How does a small protein grip a surface where acidic side chains lie among hydrophobic patches and exposed strand backbone? Each polar group it covers gives up water and needs a partner in return. That is the problem posed by this site on a putative nucleotidyltransferase from Pseudomonadota.

The target: MTFDITTYHFYQKLIQLPFVEKIILFGSRANGTFRPKSDIDIAIFCPSADTYQWNEVLNIIEDADTLLSIDCINLNDLPSNSSLKATIEANGIVIYEKIKS

The starting 66-residue minibinder: QKVSEEDKRIIVRILEEFKRNGLFAAARLLYAYFKAGKLSRVGALRAIRNLRRSVKQRRRIRRQQQ

Every structure here, and every verdict on binding, is computed rather than measured. Each variant is built on the incumbent, the best design so far, and its substitutions are kept only if it does better. Substitutions are always in the binder.

Problem. Binder Glu5 hydrogen-bonds to target Tyr52, while binder Arg53 meets the target's Leu58, Ile61, Glu62 and Ile70 backbone. Is weaker binding expected from p.Glu5Lys + p.Arg53Val?

Solution. Yes, much weaker binding is predicted. Lys5 finds no stable partner, and Val53 keeps the packing but loses the salt bridge to target Glu62 and the backbone hydrogen bond. Either substitution could be responsible.

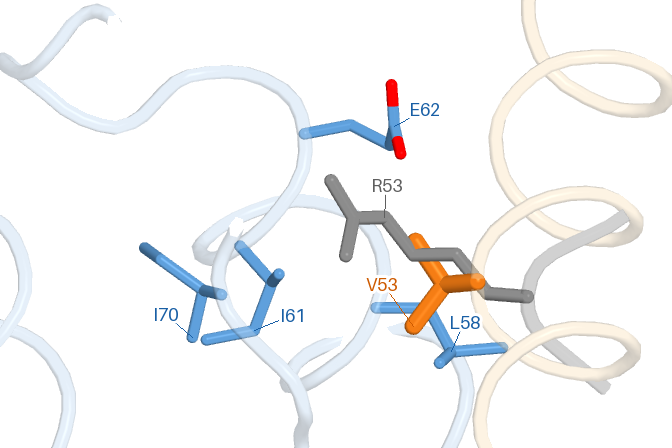
Here is p.Arg53Val, old side chain gray and new orange, with target Leu58, Ile61, Glu62 and Ile70 in blue. Dashes in these pictures mark polar contacts in a single prediction; some don't hold up in repeat predictions, and the text doesn't count them.

Problem. Binder Asn50, on helix 3, hydrogen-bonds to target Asn55 and Asn59 and rests against Leu58. Does p.Asn50His leave predicted binding better or worse?

Solution. Far worse, by prediction. Histidine keeps those contacts and adds target Glu62, while binder Arg53 leaves target Ile61. The contacts hardly explain so large a drop.

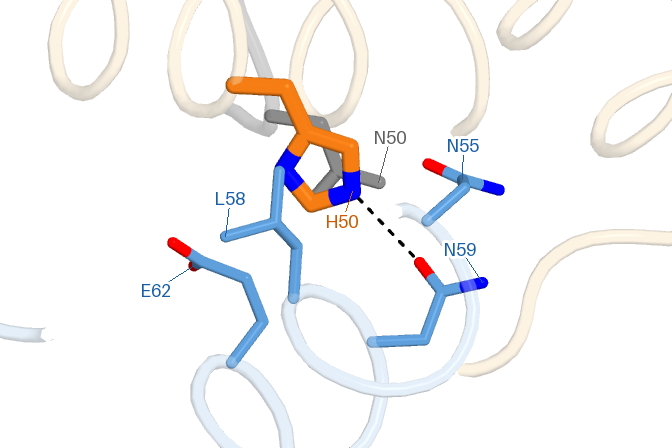
Shown is p.Asn50His with target Asn55, Leu58, Asn59 and Glu62.

Problem. Binder Lys8 grazes target Tyr52 and Asn55; binder Arg46 hydrogen-bonds to target Asn59 and pairs with Asp63. Is p.Lys8Leu + p.Arg46Gly beneficial, detrimental or neutral?

Solution. Strongly detrimental to predicted binding. The binder can no longer be placed reliably. Glycine removes a salt bridge and may loosen helix 3, though leucine could contribute.

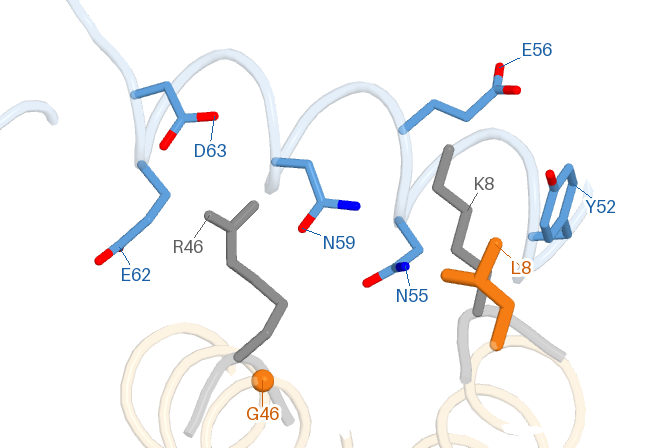
Target Tyr52, Asn55, Asn59 and Asp63 accompany p.Lys8Leu + p.Arg46Gly.

Problem. On binder helix 1, Leu15 lies against target Thr51 and Asn55, and Lys19 hydrogen-bonds to that threonine. How would p.Leu15Ile + p.Lys19Thr change engagement?

Solution. Modelled engagement is about unchanged, so the incumbent stays. Ile15 still touches target Thr51, while Thr19 has no lasting contact, suggesting that the lysine's bond is dispensable.

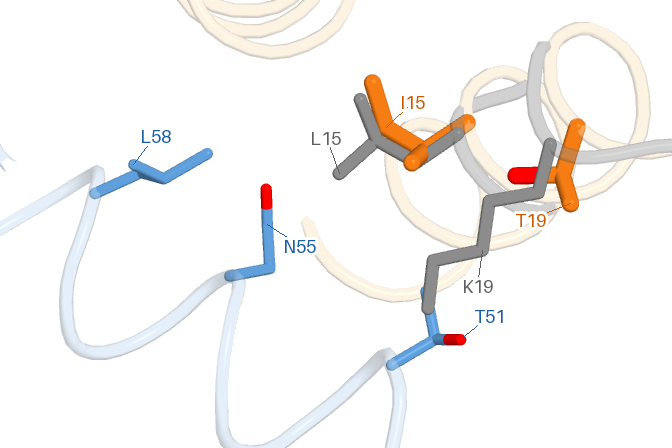
Target Thr51, Asn55 and Leu58 appear with p.Leu15Ile + p.Lys19Thr.

Problem. Binder Arg60, on helix 3, forms salt bridges with target Asp41 and Asp71 and leans on Phe26 and Leu84. Is the effect of p.Arg60Leu on predicted affinity positive, negative or null?

Solution. Negative, as computed. Leucine reaches only target Ile73, probably poor compensation for leaving the aspartates without their positive partner.

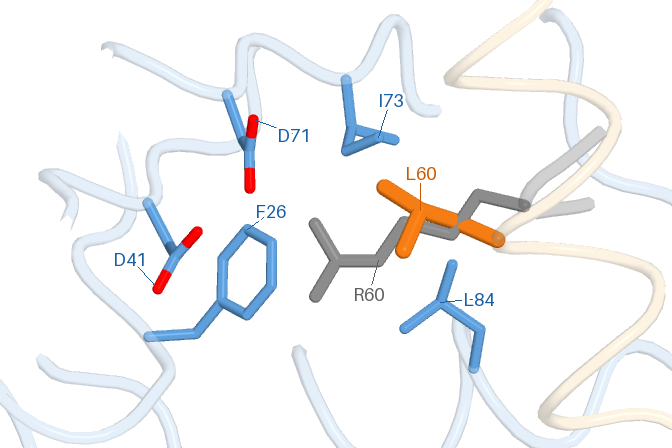
Shown is p.Arg60Leu with target Phe26, Asp41, Asp71, Ile73 and Leu84.

Problem. Binder Asn50 bonds to target Asn55 and Asn59, and binder Arg53 to target Glu62 and Ile70. Should we expect p.Asn50Tyr + p.Arg53Asn to bind less well?

Solution. Yes, far weaker binding is expected. No dependable complex emerges. Tyrosine may be too bulky here, but its effect is not isolated.

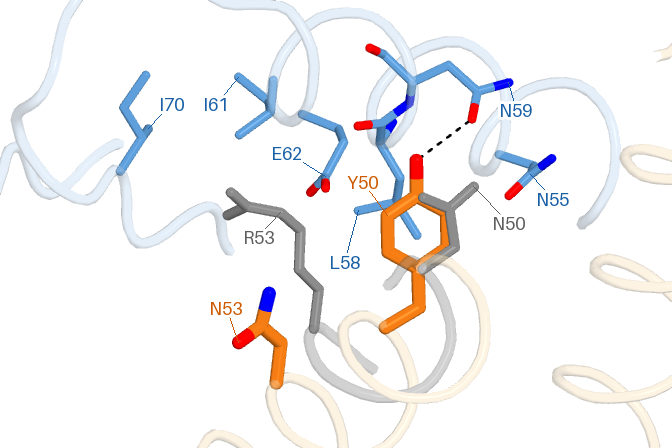
Target Asn55, Leu58, Asn59, Glu62 and Ile70 accompany p.Asn50Tyr + p.Arg53Asn.

Problem. Binder Lys56, on helix 3, only brushes target Asp39, Ser69 and Asp71. Is modelled binding better or worse with p.Lys56Met?

Solution. Worse, the prediction says. Methionine holds no steady contact. Even a loosely placed positive charge may help near these aspartates.

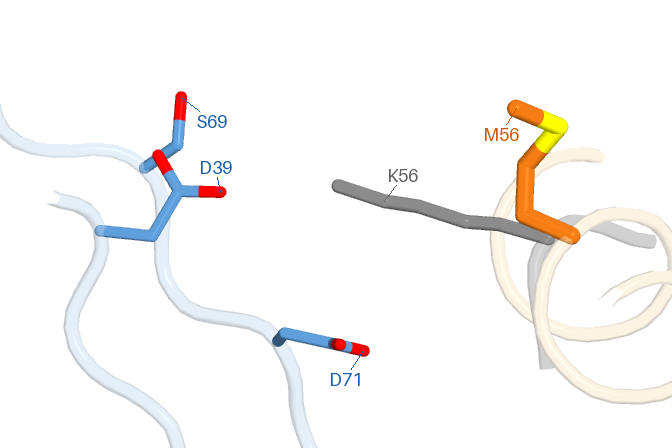
Shown is p.Lys56Met with target Asp39, Ser69 and Asp71.

Problem. Return to binder Arg60, paired with target Asp41 and Asp71. Which label suits p.Arg60Gln: beneficial, detrimental or neutral?

Solution. Severely detrimental, as modelled. Glutamine merely skims target Asp71 and Ile73. Polarity apparently cannot replace arginine's charge and reach.

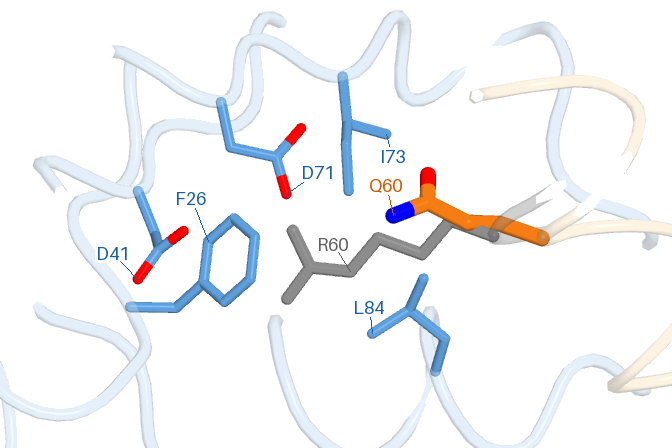
Target Phe26, Asp41, Asp71 and Ile73 appear with p.Arg60Gln.

Problem. Binder Ile11 scarcely meets target Asn55, and binder Lys56 hovers near target Asp39 and Asp71. What would p.Ile11Asn + p.Lys56Tyr do to engagement?

Solution. It greatly weakens predicted engagement, leaving the binder's position uncertain. The lost charge may matter, and asparagine may destabilize helix 1.

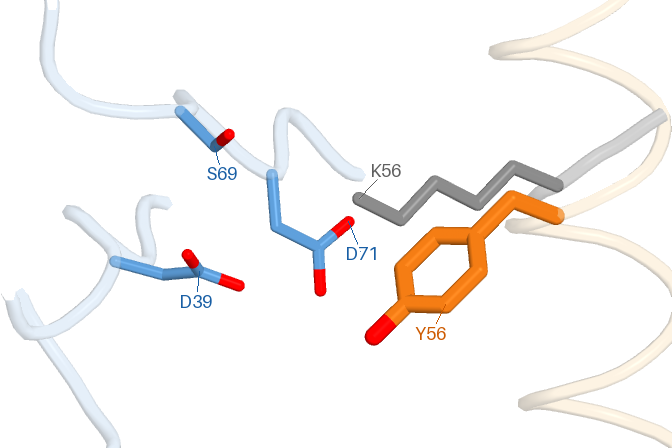
Shown is p.Lys56Tyr with target Asp39, Ser69 and Asp71.

Problem. Binder Arg46 and Arg49 pair with target Asp63 and Glu62, respectively. Is p.Arg46Asn + p.Arg49His positive, negative or null for predicted affinity?

Solution. Strongly negative, by computation. No trustworthy arrangement is found, plausibly because shorter, largely neutral side chains serve this acidic patch poorly.

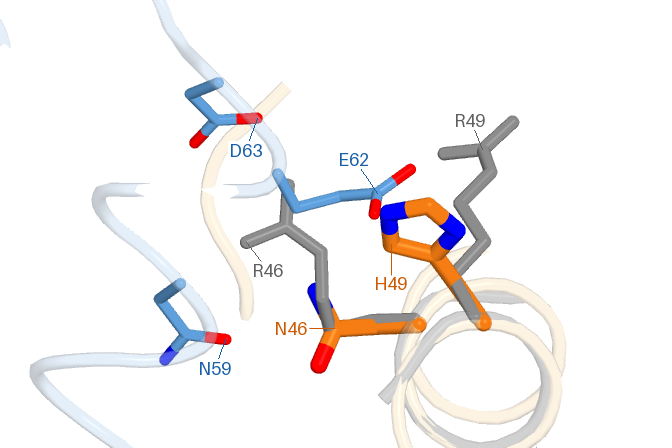
The p.Arg46Asn + p.Arg49His variant is overlaid on the incumbent's pose beside target Asn59, Glu62 and Asp63.

Problem. Binder Ile11 grazes target Asn55, while binder Arg46 holds target Asn59 and Asp63. Is weaker binding predicted for p.Ile11His + p.Arg46Thr?

Solution. Yes, a large loss is expected, with no reliable placement. Removing Arg46 is again a suspect, though again not the only one.

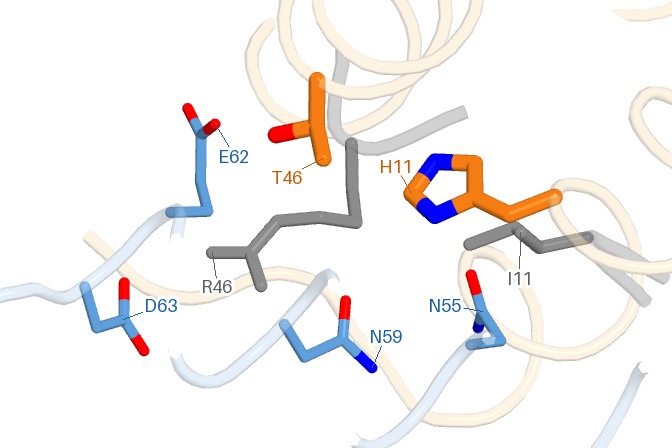
Target Asn55, Asn59, Glu62 and Asp63 accompany p.Ile11His + p.Arg46Thr.

Problem. Binder Val12 nestles against target Thr51, Tyr52 and Asn55; binder Gln57 touches target Ile73 and bonds to Asp77 and the Asn74 backbone. Is p.Val12Trp + p.Gln57Thr expected to bind better or worse?

Solution. Far worse in prediction, and the complex is unresolved. Tryptophan may overfill valine's space, and threonine may fall short of glutamine's partners.

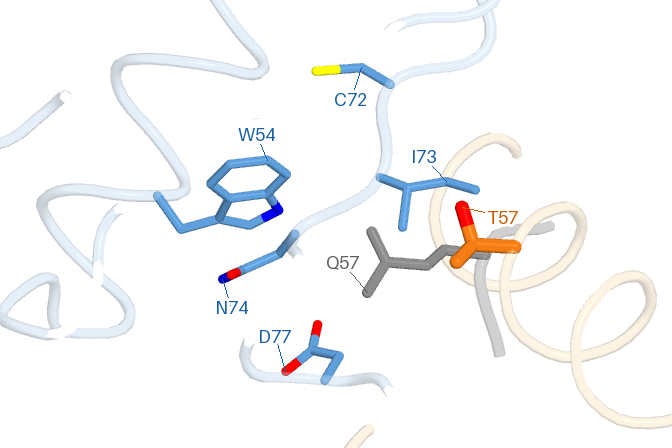
Shown is p.Gln57Thr with target Ile73, Asn74 and Asp77.

Problem. Binder Arg46 bonds to target Asn59 and Asp63, and binder Gln57 to target Asn74 and Asp77. Would you call p.Arg46Tyr + p.Gln57Leu beneficial, detrimental or neutral?

Solution. Highly detrimental to computed binding. No credible docking remains, perhaps because helix 3 gives up polar anchors at separate points.

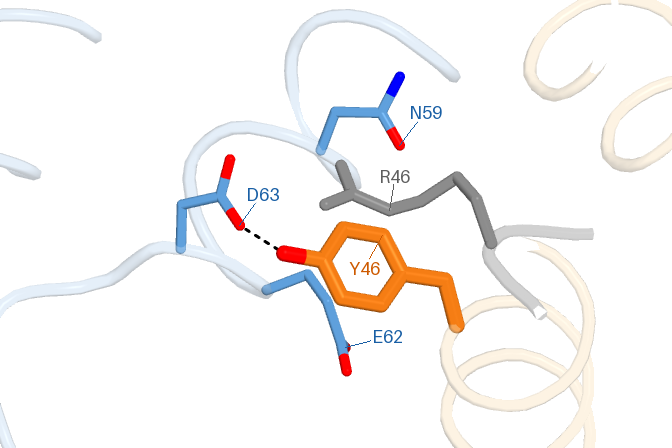
Target Asn59, Glu62 and Asp63 appear with p.Arg46Tyr.

Problem. Binder Glu16 rests on target Thr51; binder Asn50 bonds to target Asn55 and Asn59 beside Leu58. How would p.Glu16Asp + p.Asn50Ile change engagement?

Solution. It strengthens predicted engagement, and this variant becomes the incumbent. Asp16 adds a hydrogen bond to target Thr51. Ile50 gives up asparagine's bonds but stays against target Leu58. The new bond, a better hydrophobic match, or both could account for the gain.

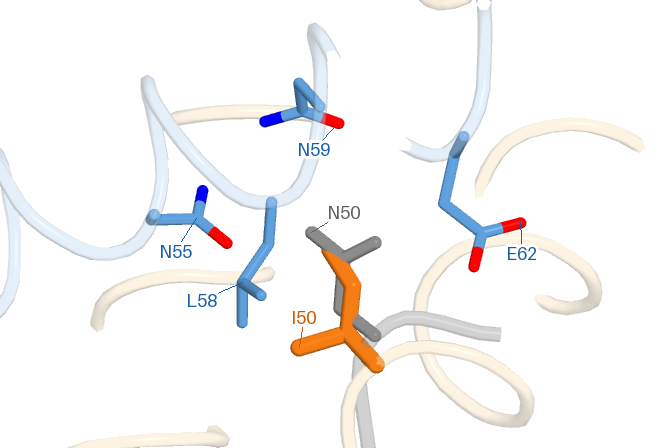
Shown is p.Asn50Ile with target Asn55, Leu58, Asn59 and Glu62.

Problem. In this incumbent, binder Lys56 forms a salt bridge with target Asp71. Is the effect of p.Lys56Glu on computed affinity positive, negative or null?

Solution. Negative, as predicted. Glutamate finds no lasting partner and is probably repelled by the aspartate. As with methionine, the positive charge seems to be missed.

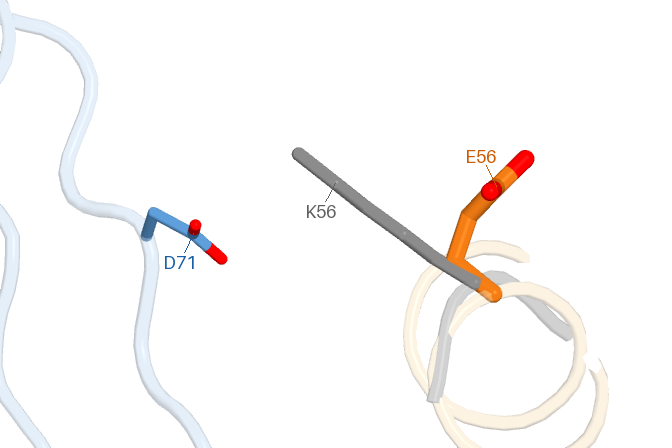
Target Asp71 appears with p.Lys56Glu.

Problem. Binder Ile50 sits against target Leu58, and binder Arg53 bonds to target Glu62 and the Ile70 backbone. Should we expect p.Ile50Lys + p.Arg53Asn to bind less well?

Solution. Yes, much weaker binding is predicted, with no convincing bound arrangement. Lysine may put charge against a hydrophobic spot, although asparagine could share the blame.

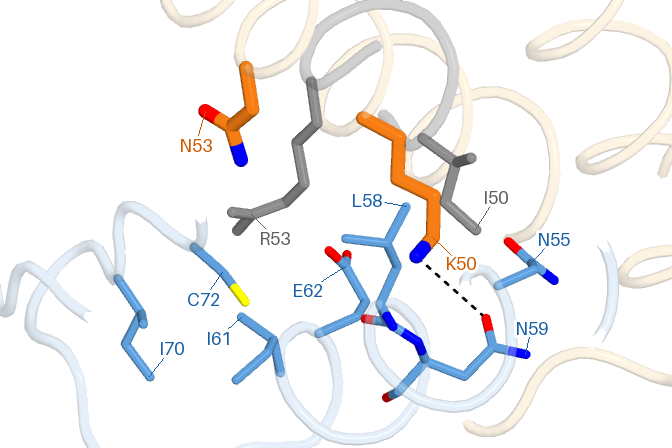
Target Leu58, Glu62 and Ile70 accompany p.Ile50Lys + p.Arg53Asn.

Problem. Binder Lys8, on helix 1, now lies against target Asn59. Does p.Lys8Asn leave modelled binding better or worse?

Solution. Better, by prediction, so the substitution joins the incumbent. Asn8 hydrogen-bonds to target Asn55 and Asn59, the partners that binder position 50 released. An amide both donates and accepts hydrogen bonds, which likely suits these asparagines. Binder Glu5 also regains its bond to target Tyr52.

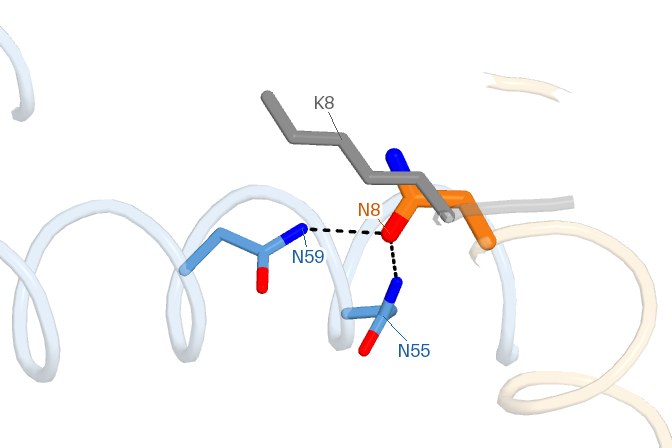
Shown is p.Lys8Asn with target Asn55 and Asn59.

Problem. Binder Leu15 touches target Thr51 and Asn55; binder Arg46 engages target Asn59, Glu62 and Asp63. Is p.Leu15Ile + p.Arg46Glu beneficial, detrimental or neutral?

Solution. Sharply detrimental, as modelled, and the binder cannot be positioned with confidence. Ile15 is tolerated in an earlier variant, so reversing the charge beside the target's acids is the likelier cause.

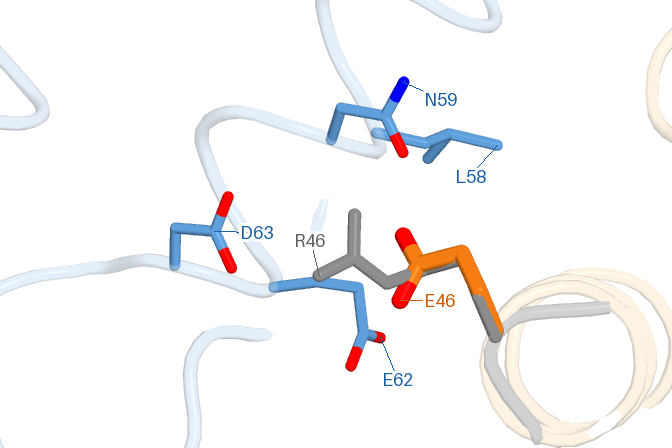
Overlaid on the incumbent's pose, p.Arg46Glu appears with target Leu58, Asn59, Glu62 and Asp63.

Problem. Binder Arg53 bonds to target Glu62 and the Ile70 backbone; binder Gln64 bonds to target Ser83 and touches Leu84. How would p.Arg53His + p.Gln64Ala change engagement?

Solution. It strengthens computed engagement, and both substitutions are kept. His53 gives up the salt bridge but hydrogen-bonds to the backbone of target Ile70 and Cys72, packing against the latter. Binder Gln57 gains contacts with target Asp71 and Cys72. Ala64 retains a backbone bond to target Ser83 and the contact with Leu84. A closer fit along the strand may explain the gain, though neither substitution is tested alone.

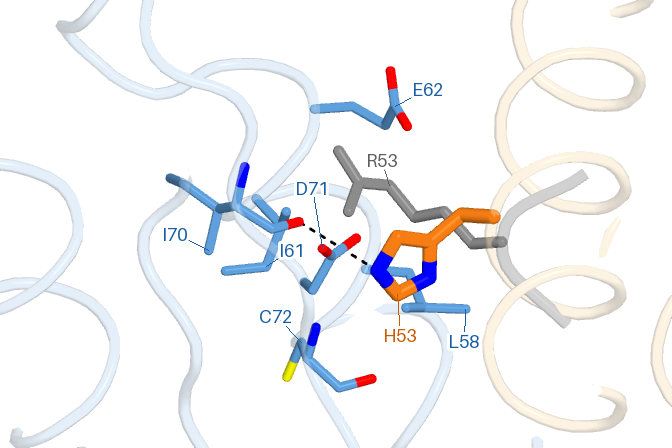
Shown is p.Arg53His with target Glu62, Ile70, Asp71 and Cys72.

The best design overall carries p.Lys8Asn + p.Glu16Asp + p.Asn50Ile + p.Arg53His + p.Gln64Ala. It is predicted to bind far better than the start, through a confidently modelled interface.

Its sequence: QKVSEEDNRIIVRILDEFKRNGLFAAARLLYAYFKAGKLSRVGALRAIRILRHSVKQRRRIRRAQQ

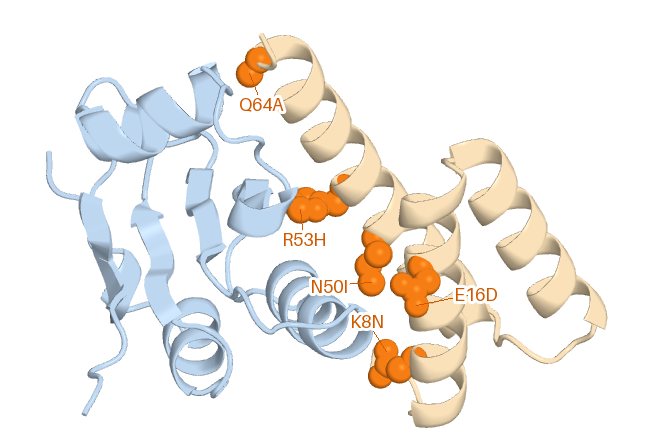
The final complex shows the target in pale blue, the binder in pale orange and the substituted side chains as orange spheres.

What, then, does this target want? The predictions favor positive side chains along binder helix 3, facing the target's acids. The clearest cases are binder Arg60, opposite target Asp41 and Asp71, and binder Lys56, opposite target Asp39 and Asp71. Binder Arg46 and Arg49 appear to serve target Asp63 and Glu62, though that evidence comes only from paired substitutions.

Between these charges, the favored binder has an aliphatic Ile50 against target Leu58, with its His53 and Gln57 hydrogen-bonding along the target's strand. On helix 1 it offers compact side chains: Asn8 for target Asn55 and Asn59, and Val12 and Asp16 around target Thr51.

The predictions disfavor neutralizing or reversing the positive charges at binder positions 46, 56 and 60, and placing histidine at 50. Less certainly, they also argue against tyrosine or lysine at 50, valine or asparagine at 53, and a bulky ring at 12.